Editing a nanobody against a Bacillales post-transcriptional regulator

The target was a post-transcriptional regulator from Bacillales, or possibly one domain of it. The binding site spanned its helices and an adjoining loop, mixing hydrophobic and charged side chains.

Target sequence: MSEKELMRCIEDLCNIKAEEFRMYGYENVTGEQIWACVSENYRRGWPRLNRLVNDIMSLKANRFMNWLMLSVYKD

Starting nanobody: EVQLLESGGGLVQPGGSLRLSCAASGRTVFPLRSAWFRQAPGKERELVSEIMLFGSTRYADSVKGRFTISRDNSKNTLYLQMNSLKPEDTAVYYCNAAAFSGDDSEDYWGQGTLVTVSS

The two are predicted to dock like this:
Amino acid sequence: MSEKELMRCIEDLCNIKAEEFRMYGYENVTGEQIWACVSENYRRGWPRLNRLVNDIMSLKANRFMNWLMLSVYKD
Amino acid sequence: EVQLLESGGGLVQPGGSLRLSCAASGRTVFPLRSAWFRQAPGKERELVSEIMLFGSTRYADSVKGRFTISRDNSKNTLYLQMNSLKPEDTAVYYCNAAAFSGDDSEDYWGQGTLVTVSS
Repeated sequence: MSEKELMRCIEDLCNIKAEEFRMYGYENVTGEQIWACVSENYRRGWPRLNRLVNDIMSLKANRFMNWLMLSVYKD
Repeated sequence: EVQLLESGGGLVQPGGSLRLSCAASGRTVFPLRSAWFRQAPGKERELVSEIMLFGSTRYADSVKGRFTISRDNSKNTLYLQMNSLKPEDTAVYYCNAAAFSGDDSEDYWGQGTLVTVSS
């Protein structure tokens, strides 16, 4: 799998997760926001690919919303 | 084999501008996470700016509003536009990228380009 194909797959997973949250009633959730939330800790070290996929798929709405609220105060 | 090569450093007066470029040879490495770091003499290397998948960016507080990170994935090139330069911006600037090789991530670094801001 090329890097380009892999990046598209990761983007798609984030967009699917955003849709999941929108179906629960969390309006205006985007795949970009999902990625920003999930990847925040990766600055200290990137996970293996299967762990990255699991981090996206297992993200809970309350963790995401808490992260989003804090992000507003940072600009 | 992936190699990152920075260019665009040099000597500039305070208030001036420089544009750094980082070209990657080999495969595409910038789309996941790309960054500029800098290291001043006697100091630890610090993050200057990063750009992520989806295009979101972050900046160190000391450069916010003055520096702009960008990339062109079709040219496999990362950029840093540096405006309103100050003496405290003097450092070696390093290009950095994270990309997967199979299931594992790999971290790529350039050799650095020197930026000197001085009268």

All structures and effects here are unverified model predictions, not measurements. Numbering runs sequentially along each chain, without an antibody scheme. Edited residues belong to the nanobody, and the partners they touch belong to the target. Each mutant was built on, and compared with, the best design so far.

Mutant 1. The edits were F to H at position 30 and L to I at position 32, both in CDR1. F30 had no stable partner, while L32 lay against the target's M7, W35 and W46. Predicted affinity decreased. H30 reached E3 and K4, but I32 kept only W46, so the lost hydrophobic packing may have outweighed the gain.

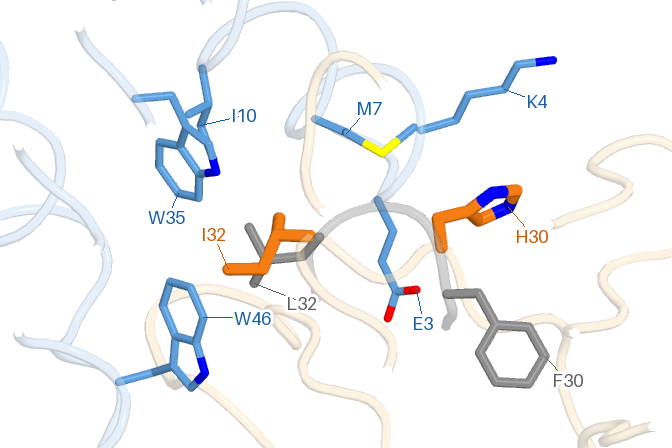
F to H at position 30 and L to I at position 32 near target E3, K4, M7, W35 and W46, with old side chains gray, new ones orange and target residues blue. The close-ups each come from a single predicted structure, whose polar contacts are dashed; some don't hold up in repeat predictions, and the text doesn't count them.

Mutant 2. This combined R to H at position 27, L to V at 53, R to Q at 58 and D to W at 103. R27 and D103 had formed salt bridges with the target's E3 and R48, L53 touched M7, I10, E11 and W35, and R58 sat near the like-charged R43. The modelled interaction got much weaker. No reliable binding arrangement emerged, leaving no contacts from which to assign blame.

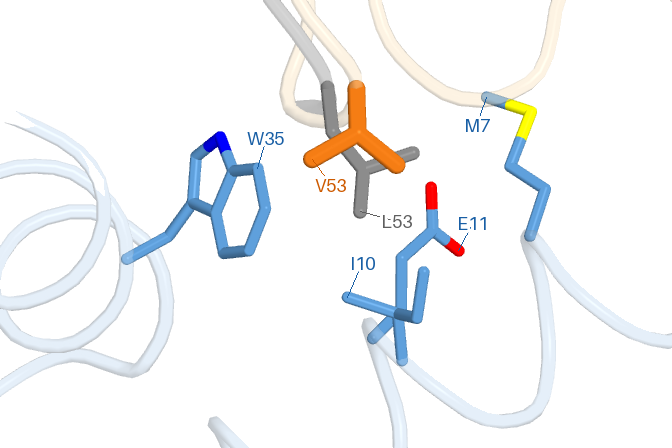
L to V at position 53, with target M7, I10, E11 and W35.

Mutant 3. The changes were T to E at position 28 and F to Y at position 100. T28 had grazed the target's E3, and F100, in CDR3, rested among L6, L49 and L52. Predicted affinity increased, and both edits were carried forward. E28 hydrogen-bonded to the backbone of K4. Y100 kept the leucine contacts, reached M7 and hydrogen-bonded to E3 and the P47 backbone. Tyrosine plausibly suited a greasy patch with a polar rim, though neither edit was tested alone.

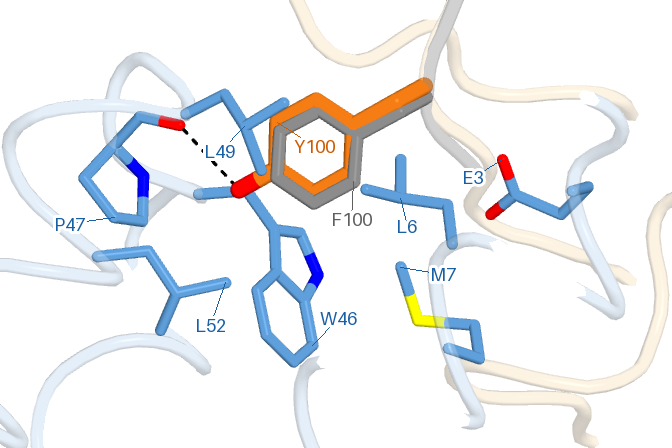
F to Y at position 100, with target E3, L6, M7, P47, L49 and L52.

Mutant 4. The only edit was S to V at position 56 in CDR2, where serine had hydrogen-bonded to the target's E32. The modelled interaction got stronger, making this the best design so far. V56 nestled against E32 and W35. Covering nonpolar surface there was probably worth more than an exposed hydrogen bond, although contacts elsewhere shifted too.

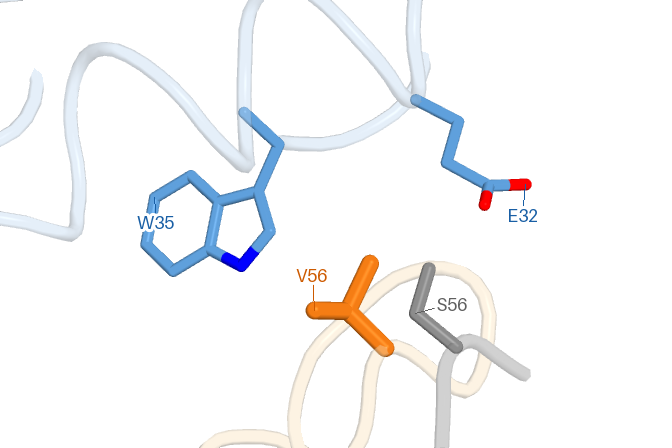
S to V at position 56, beside target E32 and W35.

Mutant 5. This carried L to A at position 53, F to M at 54, R to K at 58 and S to V at 105. L53 and F54 had together covered the target's I10, E11, C14, N15, G31, E32 and W35. R58 hydrogen-bonded to A36 and S39, and S105 to the W46 backbone. Predicted affinity decreased sharply. A53 touched only W35, M54 lost N15, and the hydrogen bonds at 58 and 105 vanished. Thinner CDR2 packing was one likely contributor.

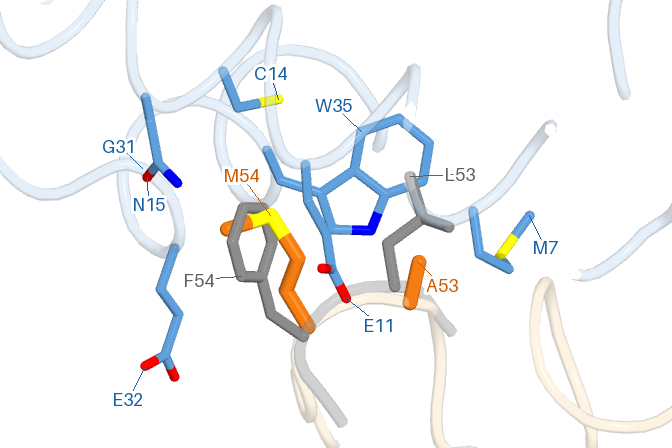
L to A at position 53 and F to M at position 54, with target E11, C14, N15, E32 and W35.

Mutant 6. Here the edits were R to K at position 27 and L to R at position 32. R27 had paired with the target's E3, and L32 now touched E3, L6 and M7. The result was a weaker modelled interaction. K27 found no lasting partner, while R32 took over the salt bridge and lost L6. The pair may simply have moved a salt bridge while putting charge beside a hydrophobic surface.

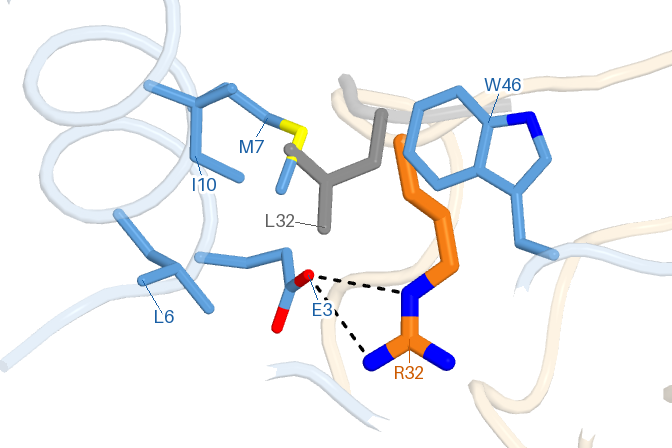
L to R at position 32, near target E3, L6 and M7.

Mutant 7. A to V at position 99 came with G to I at position 102. A99 had touched the target's E3, and G102 only skimmed L49. Predicted affinity decreased. V99 stayed against E3 and I102 reached M1, while nanobody E28 and P31 lost contacts with the first helix. Replacing a flexible glycine might have strained CDR3, but the contacts did not settle the cause.

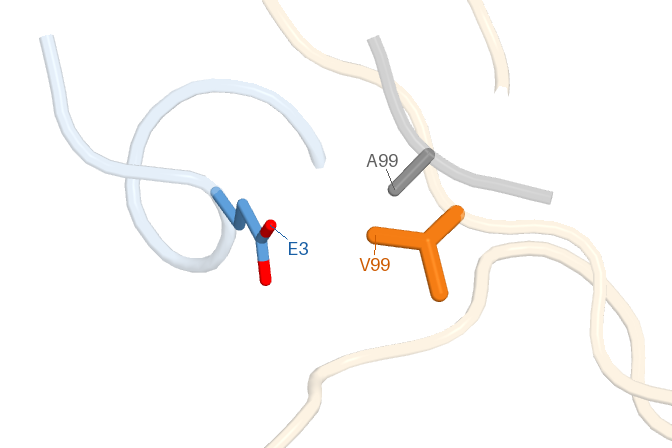
A to V at position 99, beside target E3.

Mutant 8. The edits were E to T at position 28, G to N at 55, V to I at 56 and S to A at 105. E28 had bonded to the target's K4, G55 had no regular partner, V56 touched E32 and W35, and S105 bonded to W46. Predicted affinity was about unchanged, and the edits were not kept. T28 lost K4, N55 stayed free, I56 met E32 and A36, and A105 leaned on W46. Unless effects cancelled, the polar bonds at 28 and 105 were dispensable.

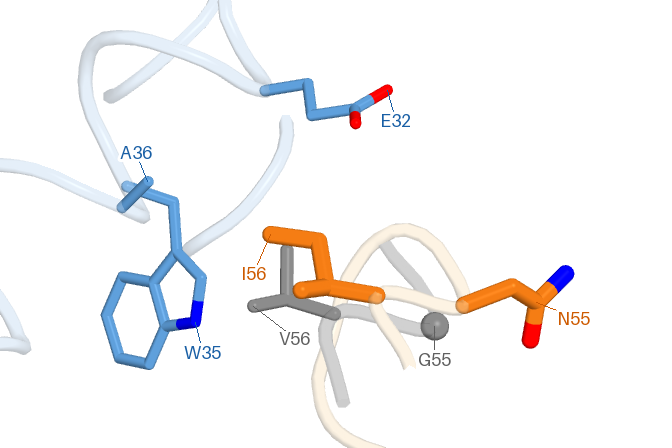
G to N at position 55 and V to I at position 56, with target E32, W35 and A36.

Mutant 9. M to L at position 52 replaced a side chain that touched the target's W35, S39 and W46. The modelled interaction got weaker. Leucine made only marginal contact with W35. Methionine's longer, unbranched chain probably reached between the tryptophans in a way leucine could not.

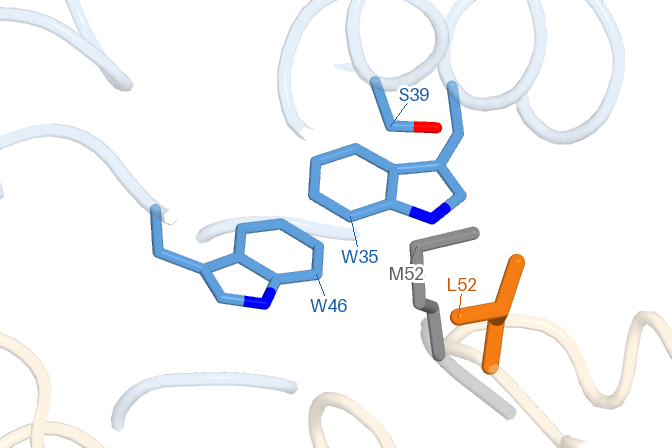
M to L at position 52, with target W35, S39 and W46.

Mutant 10. This combined E to D at position 28, L to D at 53, A to K at 99 and D to H at 103. The old residues had touched the target's K4 (E28), I10, E11 and W35 (L53), E3 (A99), and R48, L49 and N50 (D103). A large decrease in predicted affinity followed. D28 lost K4, K99 stayed against E3, and H103 kept only a backbone bond to L49. D53 put a negative charge near E11 on a largely hydrophobic surface, which probably compounded the loss of the R48 salt bridge.

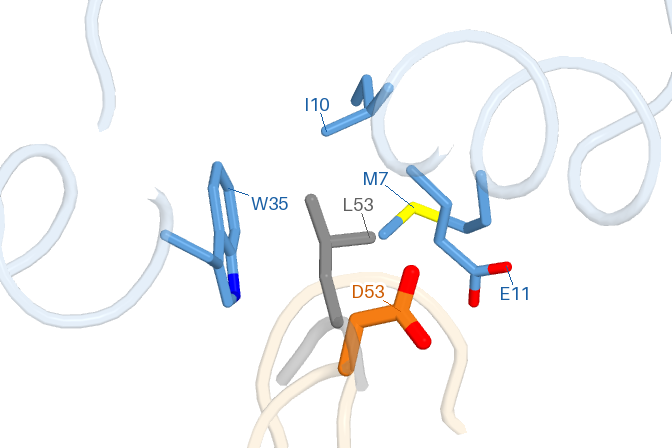
L to D at position 53, with target M7, I10, E11 and W35.

Mutant 11. The changes were R to S at position 27, R to I at 33, M to L at 52 and D to V at 103. R27 and D103 had paired with the target's E3 and R48, and R33 and M52 both touched W46. The modelled interaction got far weaker. I33 added M7, but those salt bridges disappeared and the new leucine again fell short of W46. That edit had been harmful alone, and the lost charge pairs likely added to it.

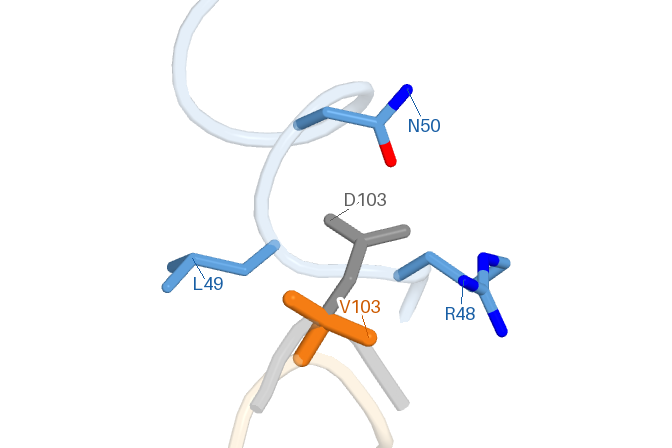
D to V at position 103, with target R48, L49 and N50.

Mutant 12. S to P at position 105 removed a serine that hydrogen-bonded to the target's W46 backbone. Predicted affinity decreased, even though proline touched W46, P47 and R48. Since alanine had seemed tolerable here, proline's rigid backbone was a likelier cause than the missing hydroxyl.

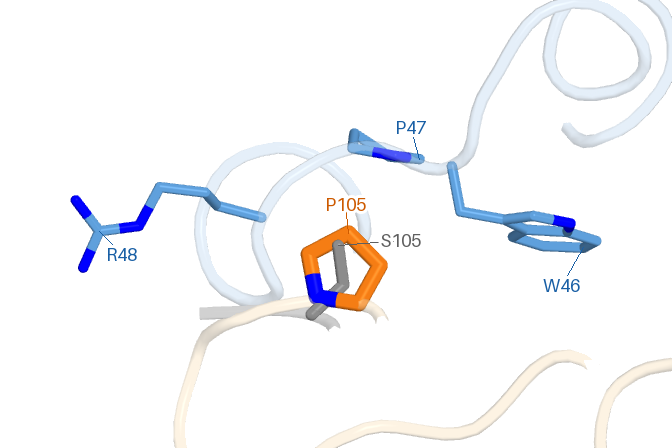
S to P at position 105, beside target W46, P47 and R48.

Mutant 13. E to D at position 28 shortened the side chain that formed a salt bridge and hydrogen bond with the target's K4. The modelled interaction held about steady, and E28 stayed. D28 hardly reached E3 or K4, suggesting that this link mattered little and that tyrosine had supplied the gain in mutant 3.

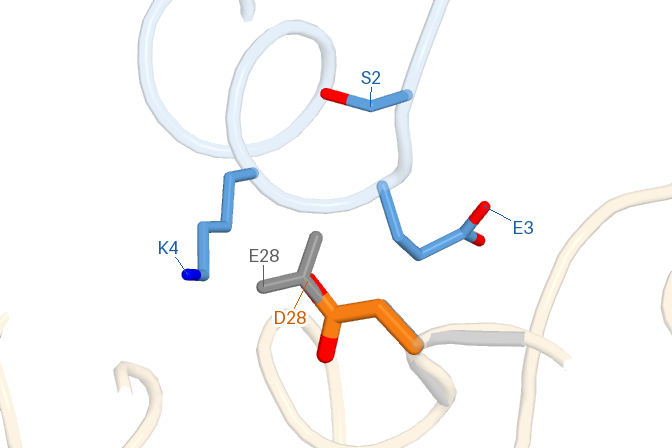
E to D at position 28, near target S2, E3 and K4.

Mutant 14. This joined F to H at position 30, L to I at 32, R to S at 33 and A to V at 99. F30 had no consistent partner, L32 touched the target's E3, L6 and M7, R33 touched W46, and A99 touched E3. Predicted affinity increased, and all four edits were kept. H30 met E3 and K4, with a backbone hydrogen bond to E3, while S33 and V99 retained their predecessors' partners. Unlike in mutant 1, I32 spanned M7, W35 and W46. The smaller S33 may have made room for it, but the background had also changed, so no single edit could be credited.

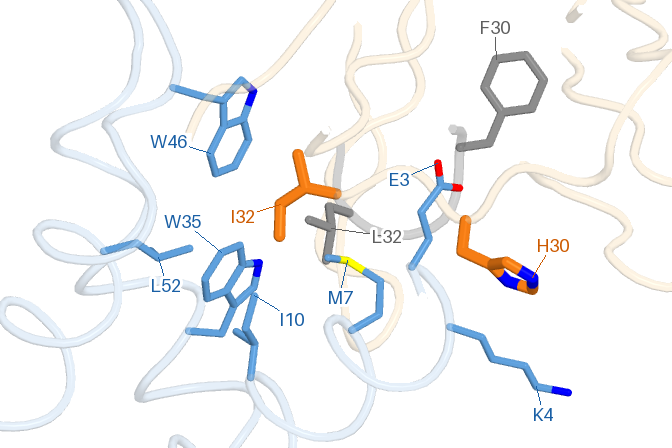
F to H at position 30 and L to I at position 32, with target E3, K4, M7, W35 and W46.

Mutant 15. D to A at position 104 removed an aspartate paired with the target's R48. Predicted affinity stayed much the same, and D104 was retained. A104 made no lasting contact, but nanobody D103 gained contacts with R48 and L49, perhaps compensating.

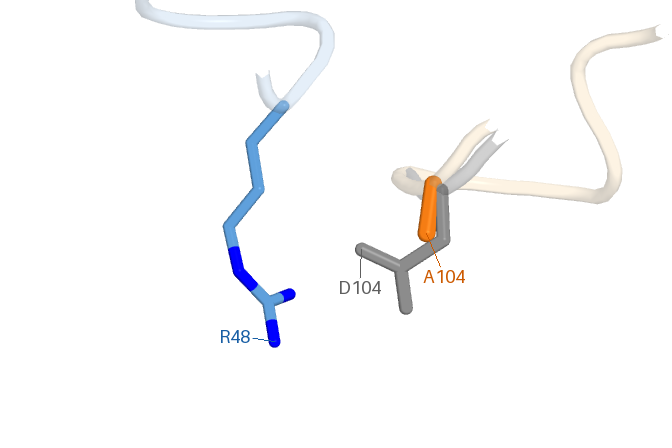
D to A at position 104, near target R48.

Mutant 16. F to Y at position 54 altered a ring lying against the target's E11, C14, N15, G31, E32 and W35. The modelled interaction got weaker. Y54 hydrogen-bonded to N15 and the E11 backbone while keeping most of the packing. The contacts did not explain the loss, though stripping water from the hydroxyl may have cost more than those bonds returned.

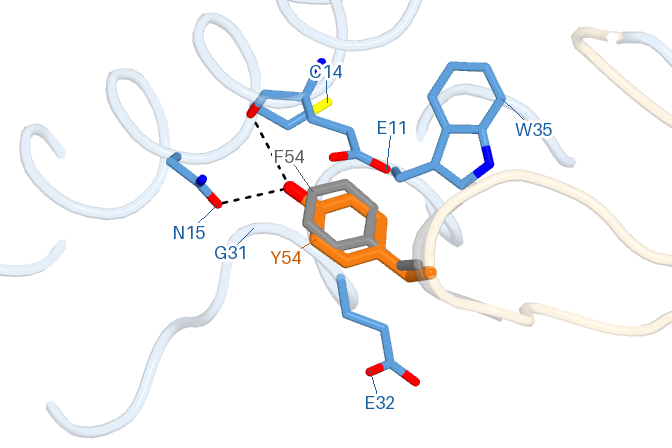
F to Y at position 54, with target E11, C14, N15, G31, E32 and W35.

The best design overall was mutant 14, with far higher predicted affinity than the start and a confidently modelled interface. Its new residues were E28, H30, I32, S33, V56, V99 and Y100.

Final nanobody: EVQLLESGGGLVQPGGSLRLSCAASGREVHPISSAWFRQAPGKERELVSEIMLFGVTRYADSVKGRFTISRDNSKNTLYLQMNSLKPEDTAVYYCNAAVYSGDDSEDYWGQGTLVTVSS

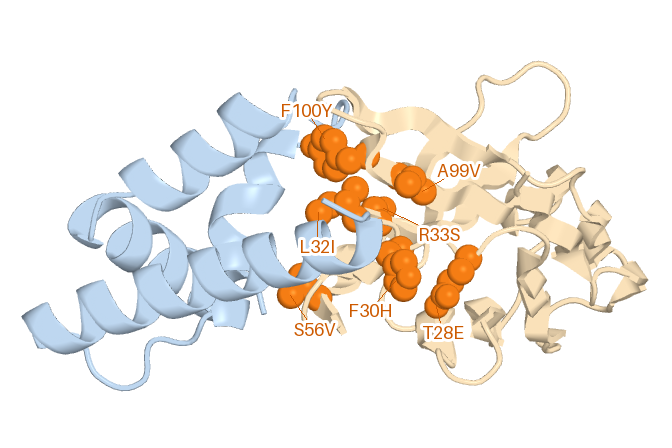
The final complex, with the target pale blue, the nanobody pale orange and side chains that differ from the start as orange spheres.

For this target, the predictions favor hydrophobic coverage around its M7, W35 and W46. On the nanobody, that means methionine at 52, phenylalanine at 54 and a branched nonpolar residue at 56, with the best support coming from single edits. Leucine at 53 and isoleucine at 32, the latter alongside H30 and S33, complete that surface. Tyrosine at 100 suits the patch formed by the target's L6, L49 and L52.

At the edges, the predictions favor arginine at 27 facing the target's E3 and aspartate at 103 beside its R48 and L49, though both were only changed in combinations. Positions 28 and 104 appear forgiving. The edits to avoid are leucine at 52, tyrosine at 54 and proline at 105, and probably also charge at 32 or 53 and a smaller side chain at 53.